The target, a DUF1652 domain-containing protein from Pseudomonas: MFLSALELRNIVESSFLPKRCQCTLSPDLSMTVKVYSDNETDHLDLCVTGIDAHRLNGCREINHLIAELRTDLEHKTHSQLLSPKSKAH

The starting nanobody: DVQLVESGGGLVHPGGSLRLSCAASGRTSSISRMGWFRQAPGKDREFVAAIKLRFGATYYADSVQGRFTISRDNDKNSVYLQMNSLKPEDTAVYYCAAHLNPDADPFLGNADYWGRGTQVTVSS

The two are predicted to dock like this:
């Protein structure tokens, strides 16, 4: 399956609303995703580079990537080394 | 049944560079992610960088973003950490880590396998 670079970028960026997200795709199909903090600085909550967009050849692969990035964003924004739910019990 | 061996540590002046290597052996086909953590004396182990193998995604701690680069060899079970513009606060034992579970938190120090560590010292 084939999406344009613009379509792919729009899907990824919109997946993080209301957070600001920049998705860039280089000519060699290496993709970078930056998700910014909600505060007034340009602090990044997540910066992922080197994503091989050649591997994003269908809706399932794109959904897997988005789910992976959302999970990583959630982990990063907690800023704790231990999962409160798994350790508290 | 996975072994991780780090190399490339040493002593360097501030502003210098080092390249760390981590070779994985054993049952490496189940590894979903490899990365680097570091621990300075008297401090908690902290995340440095990771690469997820499914899409090649790379992640960096804020303190090393733009200075360190993680990469892997396409034909080898090895990852590398290129460390540029080194600072005294980068001084630590650097550990290679591997995770089997693709959904594991890449920023927590709960990897399934760890190397023995390699010392990096940045001093004038």
């Amino acid at each position: 399956m084939f999406l344009s670079a613009l379509e792919l970028r729009n899907i990824v960026e919109s997946s993080f609303l209301p957070k600001r997200c920049q998705c860039t795709l280089s000519p060699d199909l290496s993709m970078t995703v930056k998700v910014y903090s909600d505060n007034e600085t340009d602090h990044l909550d997540l910066c992922v580079t080197g994503i091989d967009a050649h591997r994003l050849n269908g809706c399932r692969e794109i959904n897997h990537l988005i789910a992976e990035l959302r999970t990583d964003l959630e982990h990063k924004t907690h800023s704790q080394l231990l999962s409160p739910k798994s350790k508290a019990h | 049944d996975v072994q991780l061996v780090e190399s490339g540590g040493g002593l360097v002046h501030p502003g210098g560079s080092l390249r760390l290597s981590c070779a994985a052996s054993g049952r490496t086909s189940s590894i979903s992610r490899m990365g680097w953590f570091r621990q300075a004396p008297g401090k908690d182990r902290e995340f440095v960088a990771a690469i997820k193998l499914r899409f090649g995604a790379t992640y960096y701690a804020d303190s090393v973003q733009g200075r360190f680069t993680i990469s892997r060899d396409n034909d080898k079970n090895s990852v590398y950490l290129q460390m540029n513009s080194l600072k005294p606060e980068d001084t630590a034992v650097y550990y290679c880590a591997a995770h089997l579970n693709p959904d594991a938190d890449p920023f927590l120090g709960n990897a399934d396998y760890w190397g023995r560590g390699t010392q990096v010292t940045v001093s004038s």

On the target, the site combines strand residues Leu46 to Asp52, loop residue Leu56, and helical residues including Arg55, His64, Leu65, Glu68, Asp72, His75 and Lys76. Numbering is sequential along each chain, not an antibody scheme. The structures and binding effects, however plausible, are only predictions. Each variant is built on, and compared with, the best design so far, which I call the template.

## Position 58

Binder Thr58, in CDR2, goes to Lys. The starting design has no reliable pose, so there are no old contacts to describe. With Lys58, predicted binding comes out stronger, and this variant becomes the template. Its backbone hydrogen-bonds to that of target Thr49. Any side chain could allow that bond, so lysine may help indirectly, by favoring a conformation that pairs with the strand.

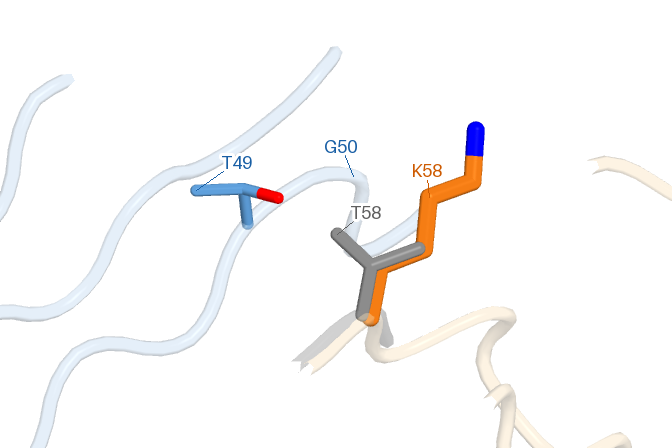
Thr58 to Lys beside target Thr49 and Gly50, with the old side chain gray, the new one orange and target residues blue. The close-ups each come from a single predicted structure, whose polar contacts are dashed; a bond that most other predictions lack is treated as absent in the text.

## Position 52

Lys52 to Ser changes a CDR2 residue that rests on target Glu68 and forms a salt bridge with Asp72. The mutant looks like a wash in the prediction, and the template stays. Serine hydrogen-bonds to Glu68, while binder Arg33 gains salt bridges to both acids, probably covering for the lysine.

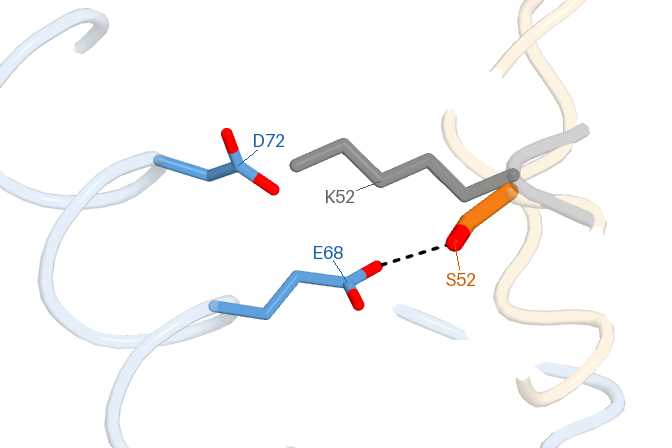
Lys52 to Ser, with target Glu68 and Asp72.

## Position 55

Next is Phe55 to Lys, in CDR2. The phenylalanine lies against target Arg55, Leu56, Glu61, His64 and Leu65, and pairs backbone to backbone with Asp52. In the model, the edit renders the binder far less sticky, and it is dropped. No dependable pose remains, likely because a charged amine suits this leucine-lined patch poorly.

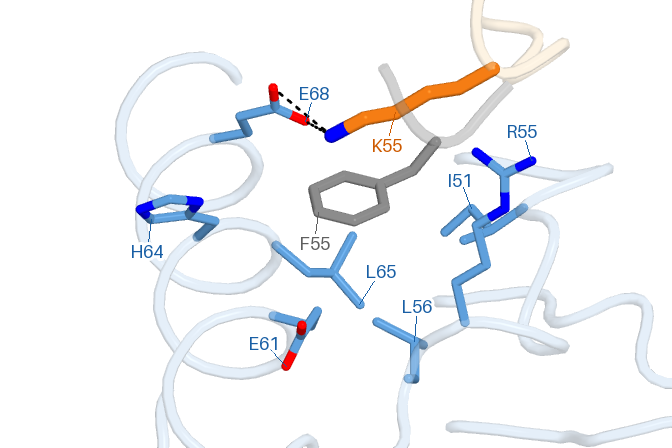
Phe55 to Lys among target Arg55, Leu56, Glu61, His64 and Leu65.

## Position 53

Leu53 to Arg alters a CDR2 residue whose backbone hydrogen-bonds to target Arg55. Computed binding is about equal to the template's, so leucine stays. Arginine only grazes Arg55, suggesting that this side chain matters little.

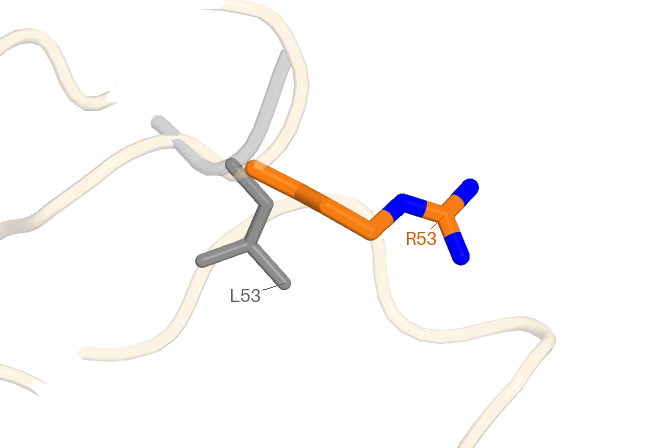
Leu53 to Arg, with no target residue near enough to draw.

## Positions 55, 106 and 107

Phe55 to Trp, in that leucine-lined patch, comes with two CDR3 edits, Pro106 to Arg and Phe107 to Leu. The proline leans on target His75, and Phe107 on Lys76. The predicted result is a large step backward, and the variant is discarded. It has no credible pose. Tryptophan may be too bulky, or arginine unwelcome near Lys76, but the edits cannot be separated.

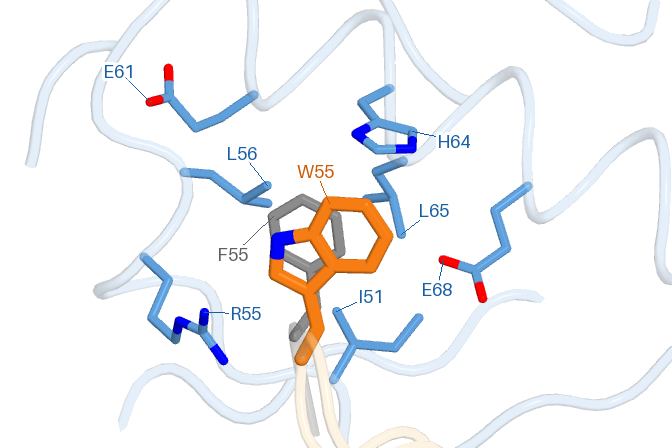
Phe55 to Trp, with target Arg55, Leu56, His64 and Leu65.

## Positions 56, 59 and 106

This variant combines Gly56 to Pro and Tyr59 to Asn in CDR2 with Pro106 to Trp. Gly56 skims target residues 49 to 51, Tyr59 contacts Val48 and Asp72 and hydrogen-bonds to the latter, and Pro106 meets His75. The edits make the modelled binder much less sticky, and none is kept. The pose becomes uncertain. Proline could distort the backbone beside the strand, and asparagine lacks tyrosine's reach, though Trp106 could equally be responsible.

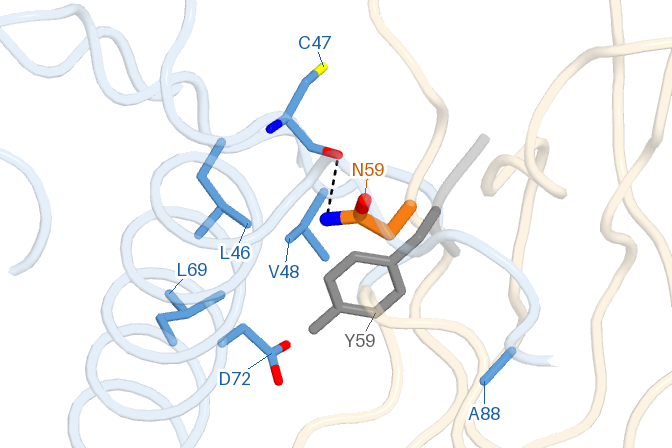
Tyr59 to Asn, with target Leu46, Val48, Leu69 and Asp72.

## Position 107

Phe107 to Ala removes the ring resting on target Lys76. With alanine, predicted binding is roughly unchanged, and the template stands. Ala107 makes no lasting contact, so the ring seems dispensable in this template.

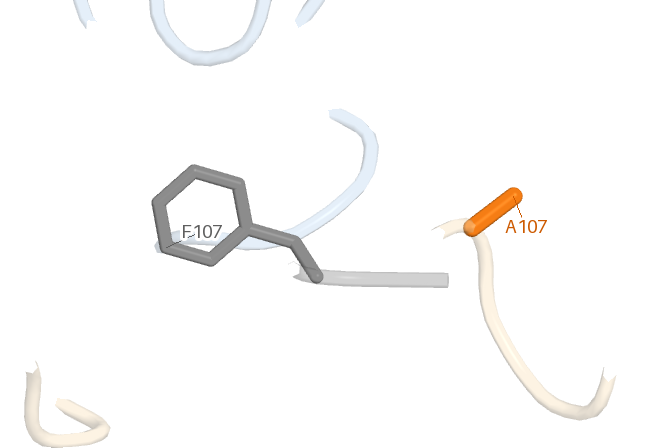
Phe107 to Ala, with the old binder laid onto the new pose and no target residue close enough to draw.

## Positions 55, 104 and 107

Here Phe55 goes to Tyr, Ala104 to Ser and Phe107 to Leu. Phe55 occupies its patch, Ala104 in CDR3 brushes target His75, and Phe107 meets Lys76. Honestly, the computed result is a wash, and the edits are set aside. Tyr55 retains the Asp52 bond and contacts with target Arg55, Leu56 and Leu65, adding a hydrogen bond to the Glu61 backbone. Ser104 and Leu107 only graze the target. The patch apparently accepts a similar ring.

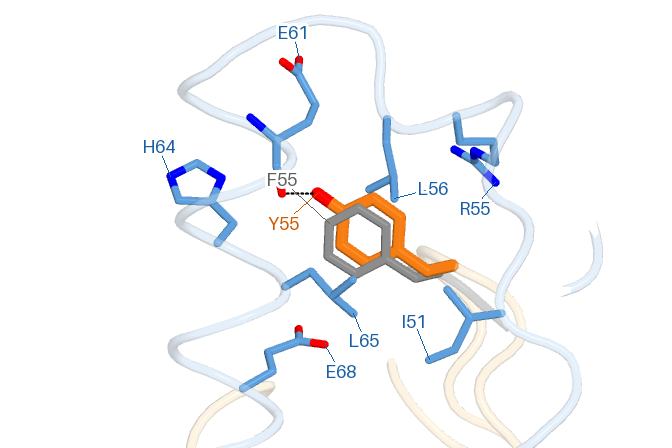
Phe55 to Tyr, with target Arg55, Leu56, Glu61 and Leu65.

## Position 52 again

Lys52 to Thr again replaces the lysine that contacts target Glu68 and Asp72. The edit makes the binder stickier in the model, and joins the template. Threonine keeps the packing against Glu68, while binder Arg33 takes over the Asp72 salt bridge. Serine also brought in Arg33, with no net gain, so threonine's extra methyl may make the difference.

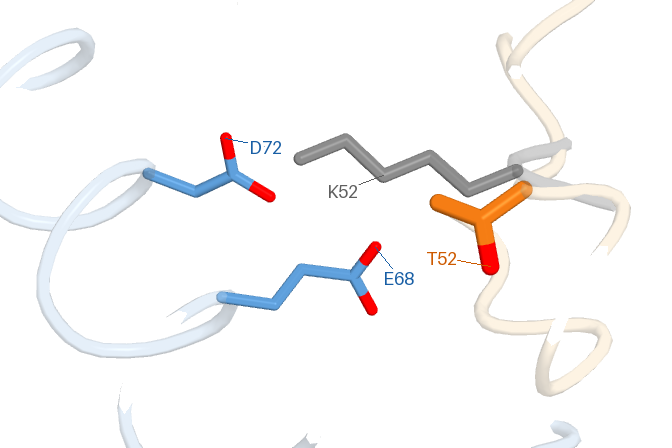
Lys52 to Thr beside target Glu68 and Asp72.

## Position 103

Asp103 to Leu changes a CDR3 residue in only glancing contact with target Thr71 and His75. Predicted binding comes out stronger, and Leu103 is carried forward. It settles against Glu68 and Thr71, and binder Phe55 now reaches Glu68 too. The gain plausibly comes from adding nonpolar contact while removing a negative charge near an acidic stretch of helix.

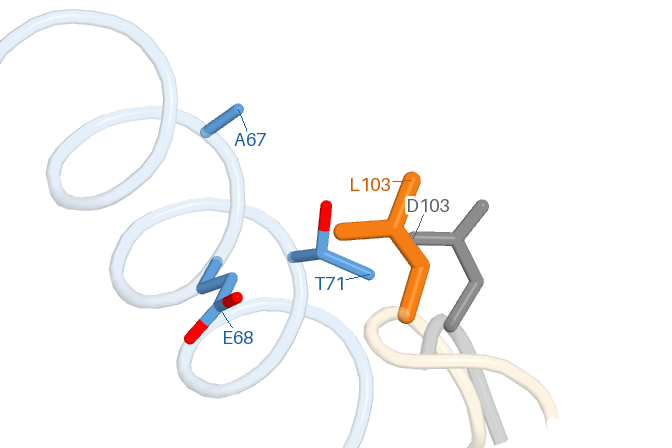
Asp103 to Leu, with target Ala67, Glu68 and Thr71.

## Positions 57, 59 and 107

Ala57 to Leu and Tyr59 to Phe, both in CDR2, accompany Phe107 to Leu. Ala57 lightly touches target residues 48 to 51. Tyr59 lies on Leu46, Val48 and Asp72, hydrogen-bonding to Asp72, and Phe107 now spans Asp72, His75 and Lys76. The mutant looks far worse in the prediction and is dropped. Its pose is unreliable. Leu57 may crowd the strand and Phe59 lacks the bonding hydroxyl, but no edit is isolated.

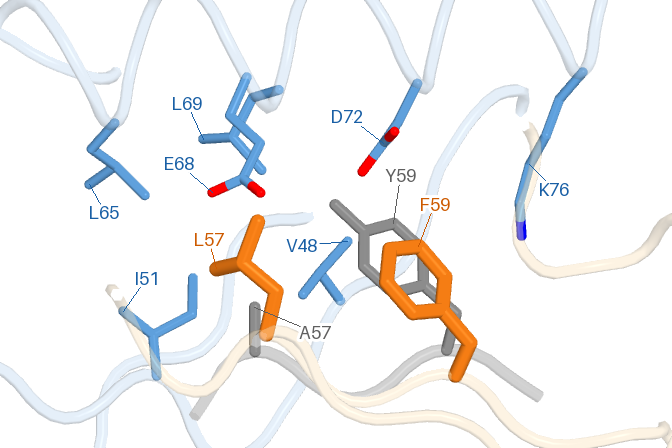
Ala57 to Leu and Tyr59 to Phe, with target Val48, Ile51, Leu69 and Asp72.

## Positions 55, 103 and 105

The edits are Phe55 to Leu, Leu103 to Ile and Asp105 to Glu. Phe55 fills its patch, Leu103 sits on target Glu68 and Thr71, and Asp105 in CDR3 rests on His75. Together they leave the modelled binder no more or less sticky, so the template holds. Leu55 keeps the Asp52 bond and nestles against target Ile51, Arg55, Leu56 and Leu65, suggesting that aromaticity is optional. Ile103 and Glu105 make only marginal contact, perhaps offset by new contacts from binder Arg33 to Glu68 and binder Leu108 to Ser79.

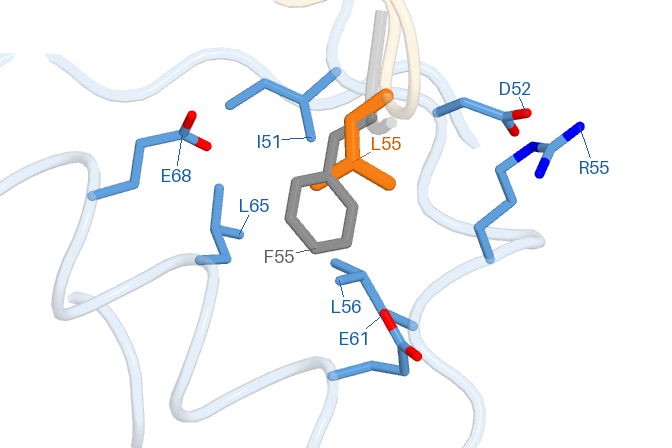
Phe55 to Leu, with target Ile51, Arg55, Leu56 and Leu65.

## Positions 54, 106 and 108

Arg54 to Lys in CDR2 comes with Pro106 to Ile and Leu108 to Glu in CDR3. Arg54 hydrogen-bonds to target Arg55 through its backbone, and both bonds to and leans on His64. Pro106 now rests on Asp72, while Leu108 has no stable contact. With these edits, computed binding is far stronger, and all three enter the template. Lys54 keeps both hydrogen bonds, Ile106 has no persistent contact, Glu108 hydrogen-bonds to target Ser79, and binder Arg33 adds a salt bridge to Glu68. These modest changes do not fully explain so large a gain, and no single edit can claim it.

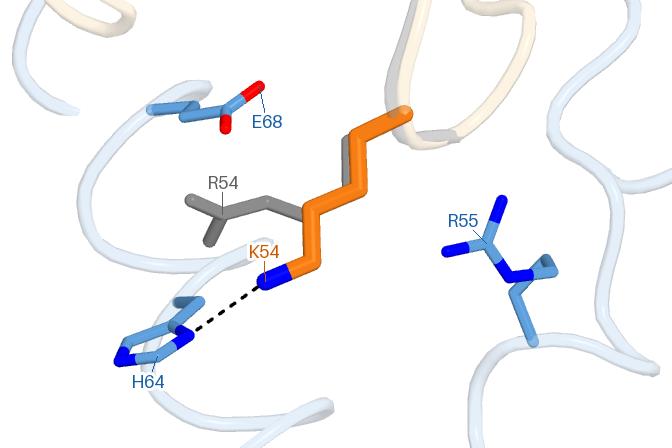
Arg54 to Lys, with target Arg55, His64 and Glu68.

## Position 34

Met34 to Val alters a CDR1 residue with no regular target contact. The prediction shows little difference, and methionine stays. Valine also stays off the interface, which probably explains the indifference.

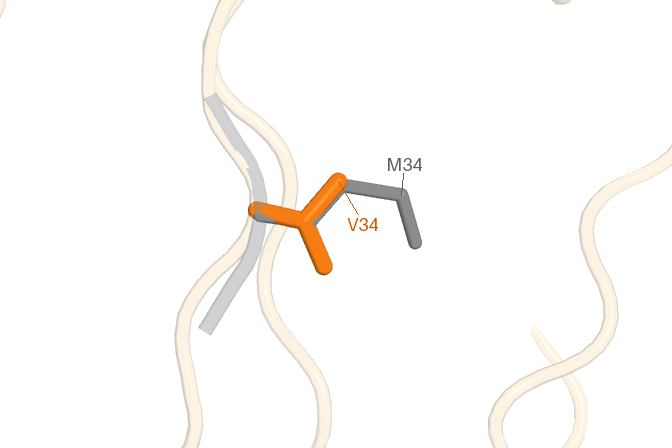
Met34 to Val, with no target residue within drawing range.

## Position 105

Asp105 to Asn neutralizes the residue lying against target His75. The modelled binder is about as sticky as before, and the edit is not adopted. Asparagine makes the same contact, so the charge seems unimportant.

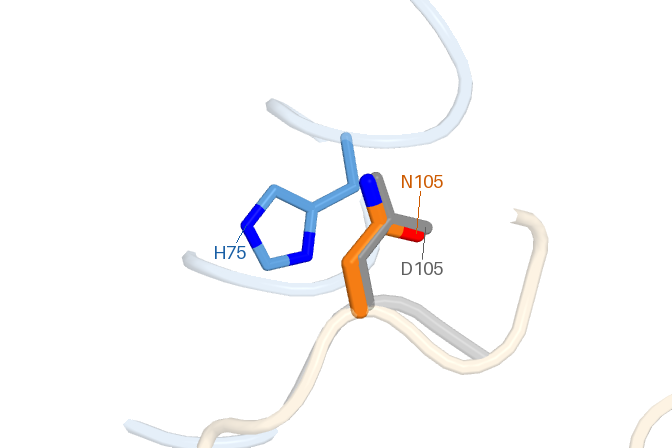
Asp105 to Asn beside target His75.

## Position 104

Ala104 to Tyr enlarges a residue that just brushes target Asp72 and His75. Predicted binding comes out weaker, so alanine remains. Tyrosine still only grazes His75, while binder Pro102 gains contact with Glu68. The ring may shift the loop, but the contacts give no clear explanation.

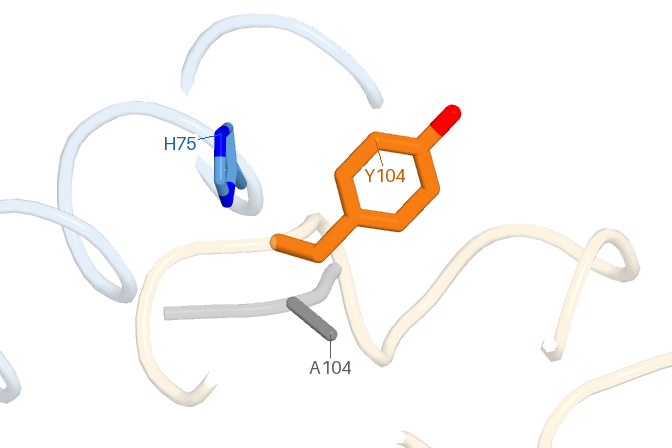
Ala104 to Tyr beside target His75.

## Position 108

Glu108 to Ser shortens the residue that hydrogen-bonds to target Ser79. In the model this is a wash, and glutamate is retained. Serine makes no consistent contact, so that bond probably contributed little to the earlier large gain.

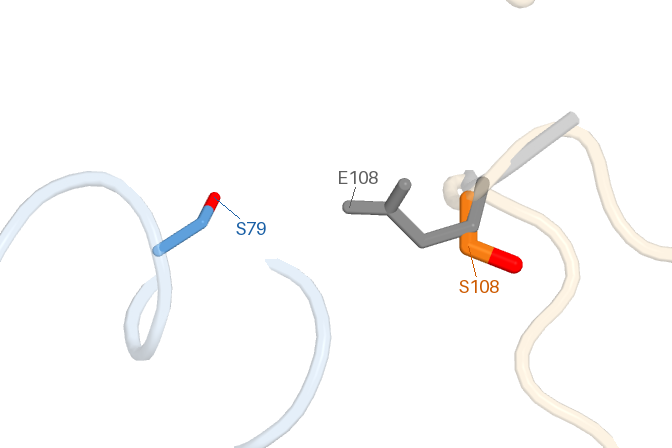
Glu108 to Ser, with target Ser79.

## Position 107 again

Phe107 to Ser replaces the ring now lying across target Asp72 and Lys76. The edit renders the binder far less sticky in the prediction, and is rejected. Serine has no lasting contact. Since alanine was tolerated earlier, ring loss alone is an incomplete explanation: the remodelled CDR3 may depend more on Phe107, or the position may dislike a polar residue.

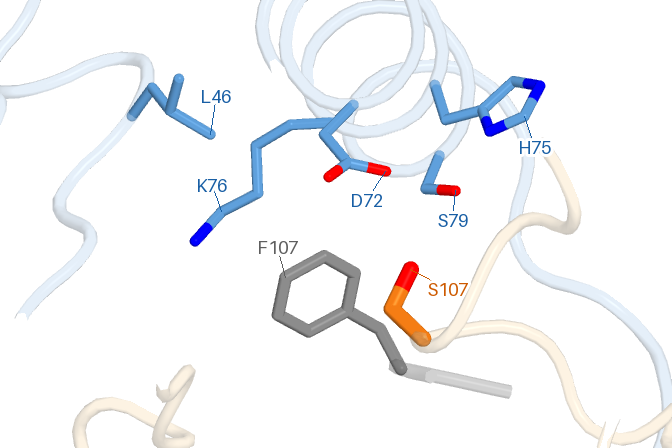
Phe107 to Ser, with target Asp72, His75, Lys76 and Ser79.

## What the target wants

The best design overall carries Thr52, Lys54, Lys58, Leu103, Ile106 and Glu108. It has a confidently modelled interface and far stronger predicted binding than the start.

Its sequence: DVQLVESGGGLVHPGGSLRLSCAASGRTSSISRMGWFRQAPGKDREFVAAITLKFGAKYYADSVQGRFTISRDNDKNSVYLQMNSLKPEDTAVYYCAAHLNPLADIFEGNADYWGRGTQVTVSS

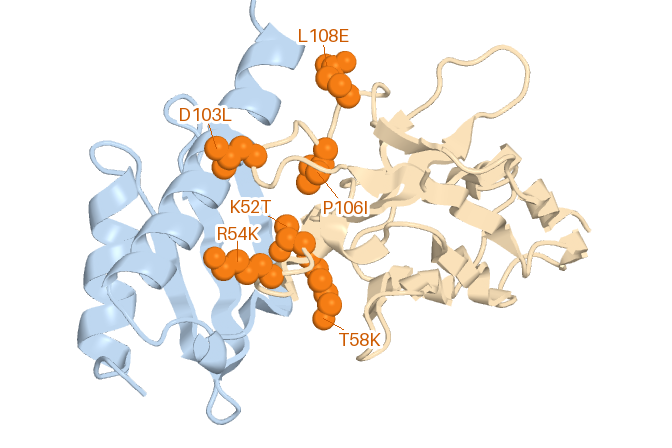
The final complex, with the target pale blue, the binder pale orange and side chains that differ from the start as orange spheres.

The predictions favor a CDR2 whose backbone pairs with the target strand, binder Lys58 with Thr49 and binder Phe55 with Asp52. Position 55 wants a largely nonpolar side chain against target Leu56 and Leu65: Phe, with Tyr and Leu tolerated in combination variants. Binder Tyr59 links target Leu46 and Val48 to Asp72 and seems worth keeping, though it was never changed alone. Binder Lys54 supplies hydrogen bonds to target Arg55 and His64.

Along the helix, the models favor Thr at binder position 52, with Arg33 pairing with target Glu68 and Asp72. They also favor Leu at 103 against Glu68 and Thr71, a small residue at 104, and Phe at 107 over Asp72 and Lys76. Binder positions 34, 53, 105 and 108 accept the single substitutions tried. The predictions argue against Lys55, Tyr104 and, in the final CDR3, Ser107. Trp55, Pro56, Leu57, and Arg or Trp at 106 are suspect, but each appeared only alongside other edits.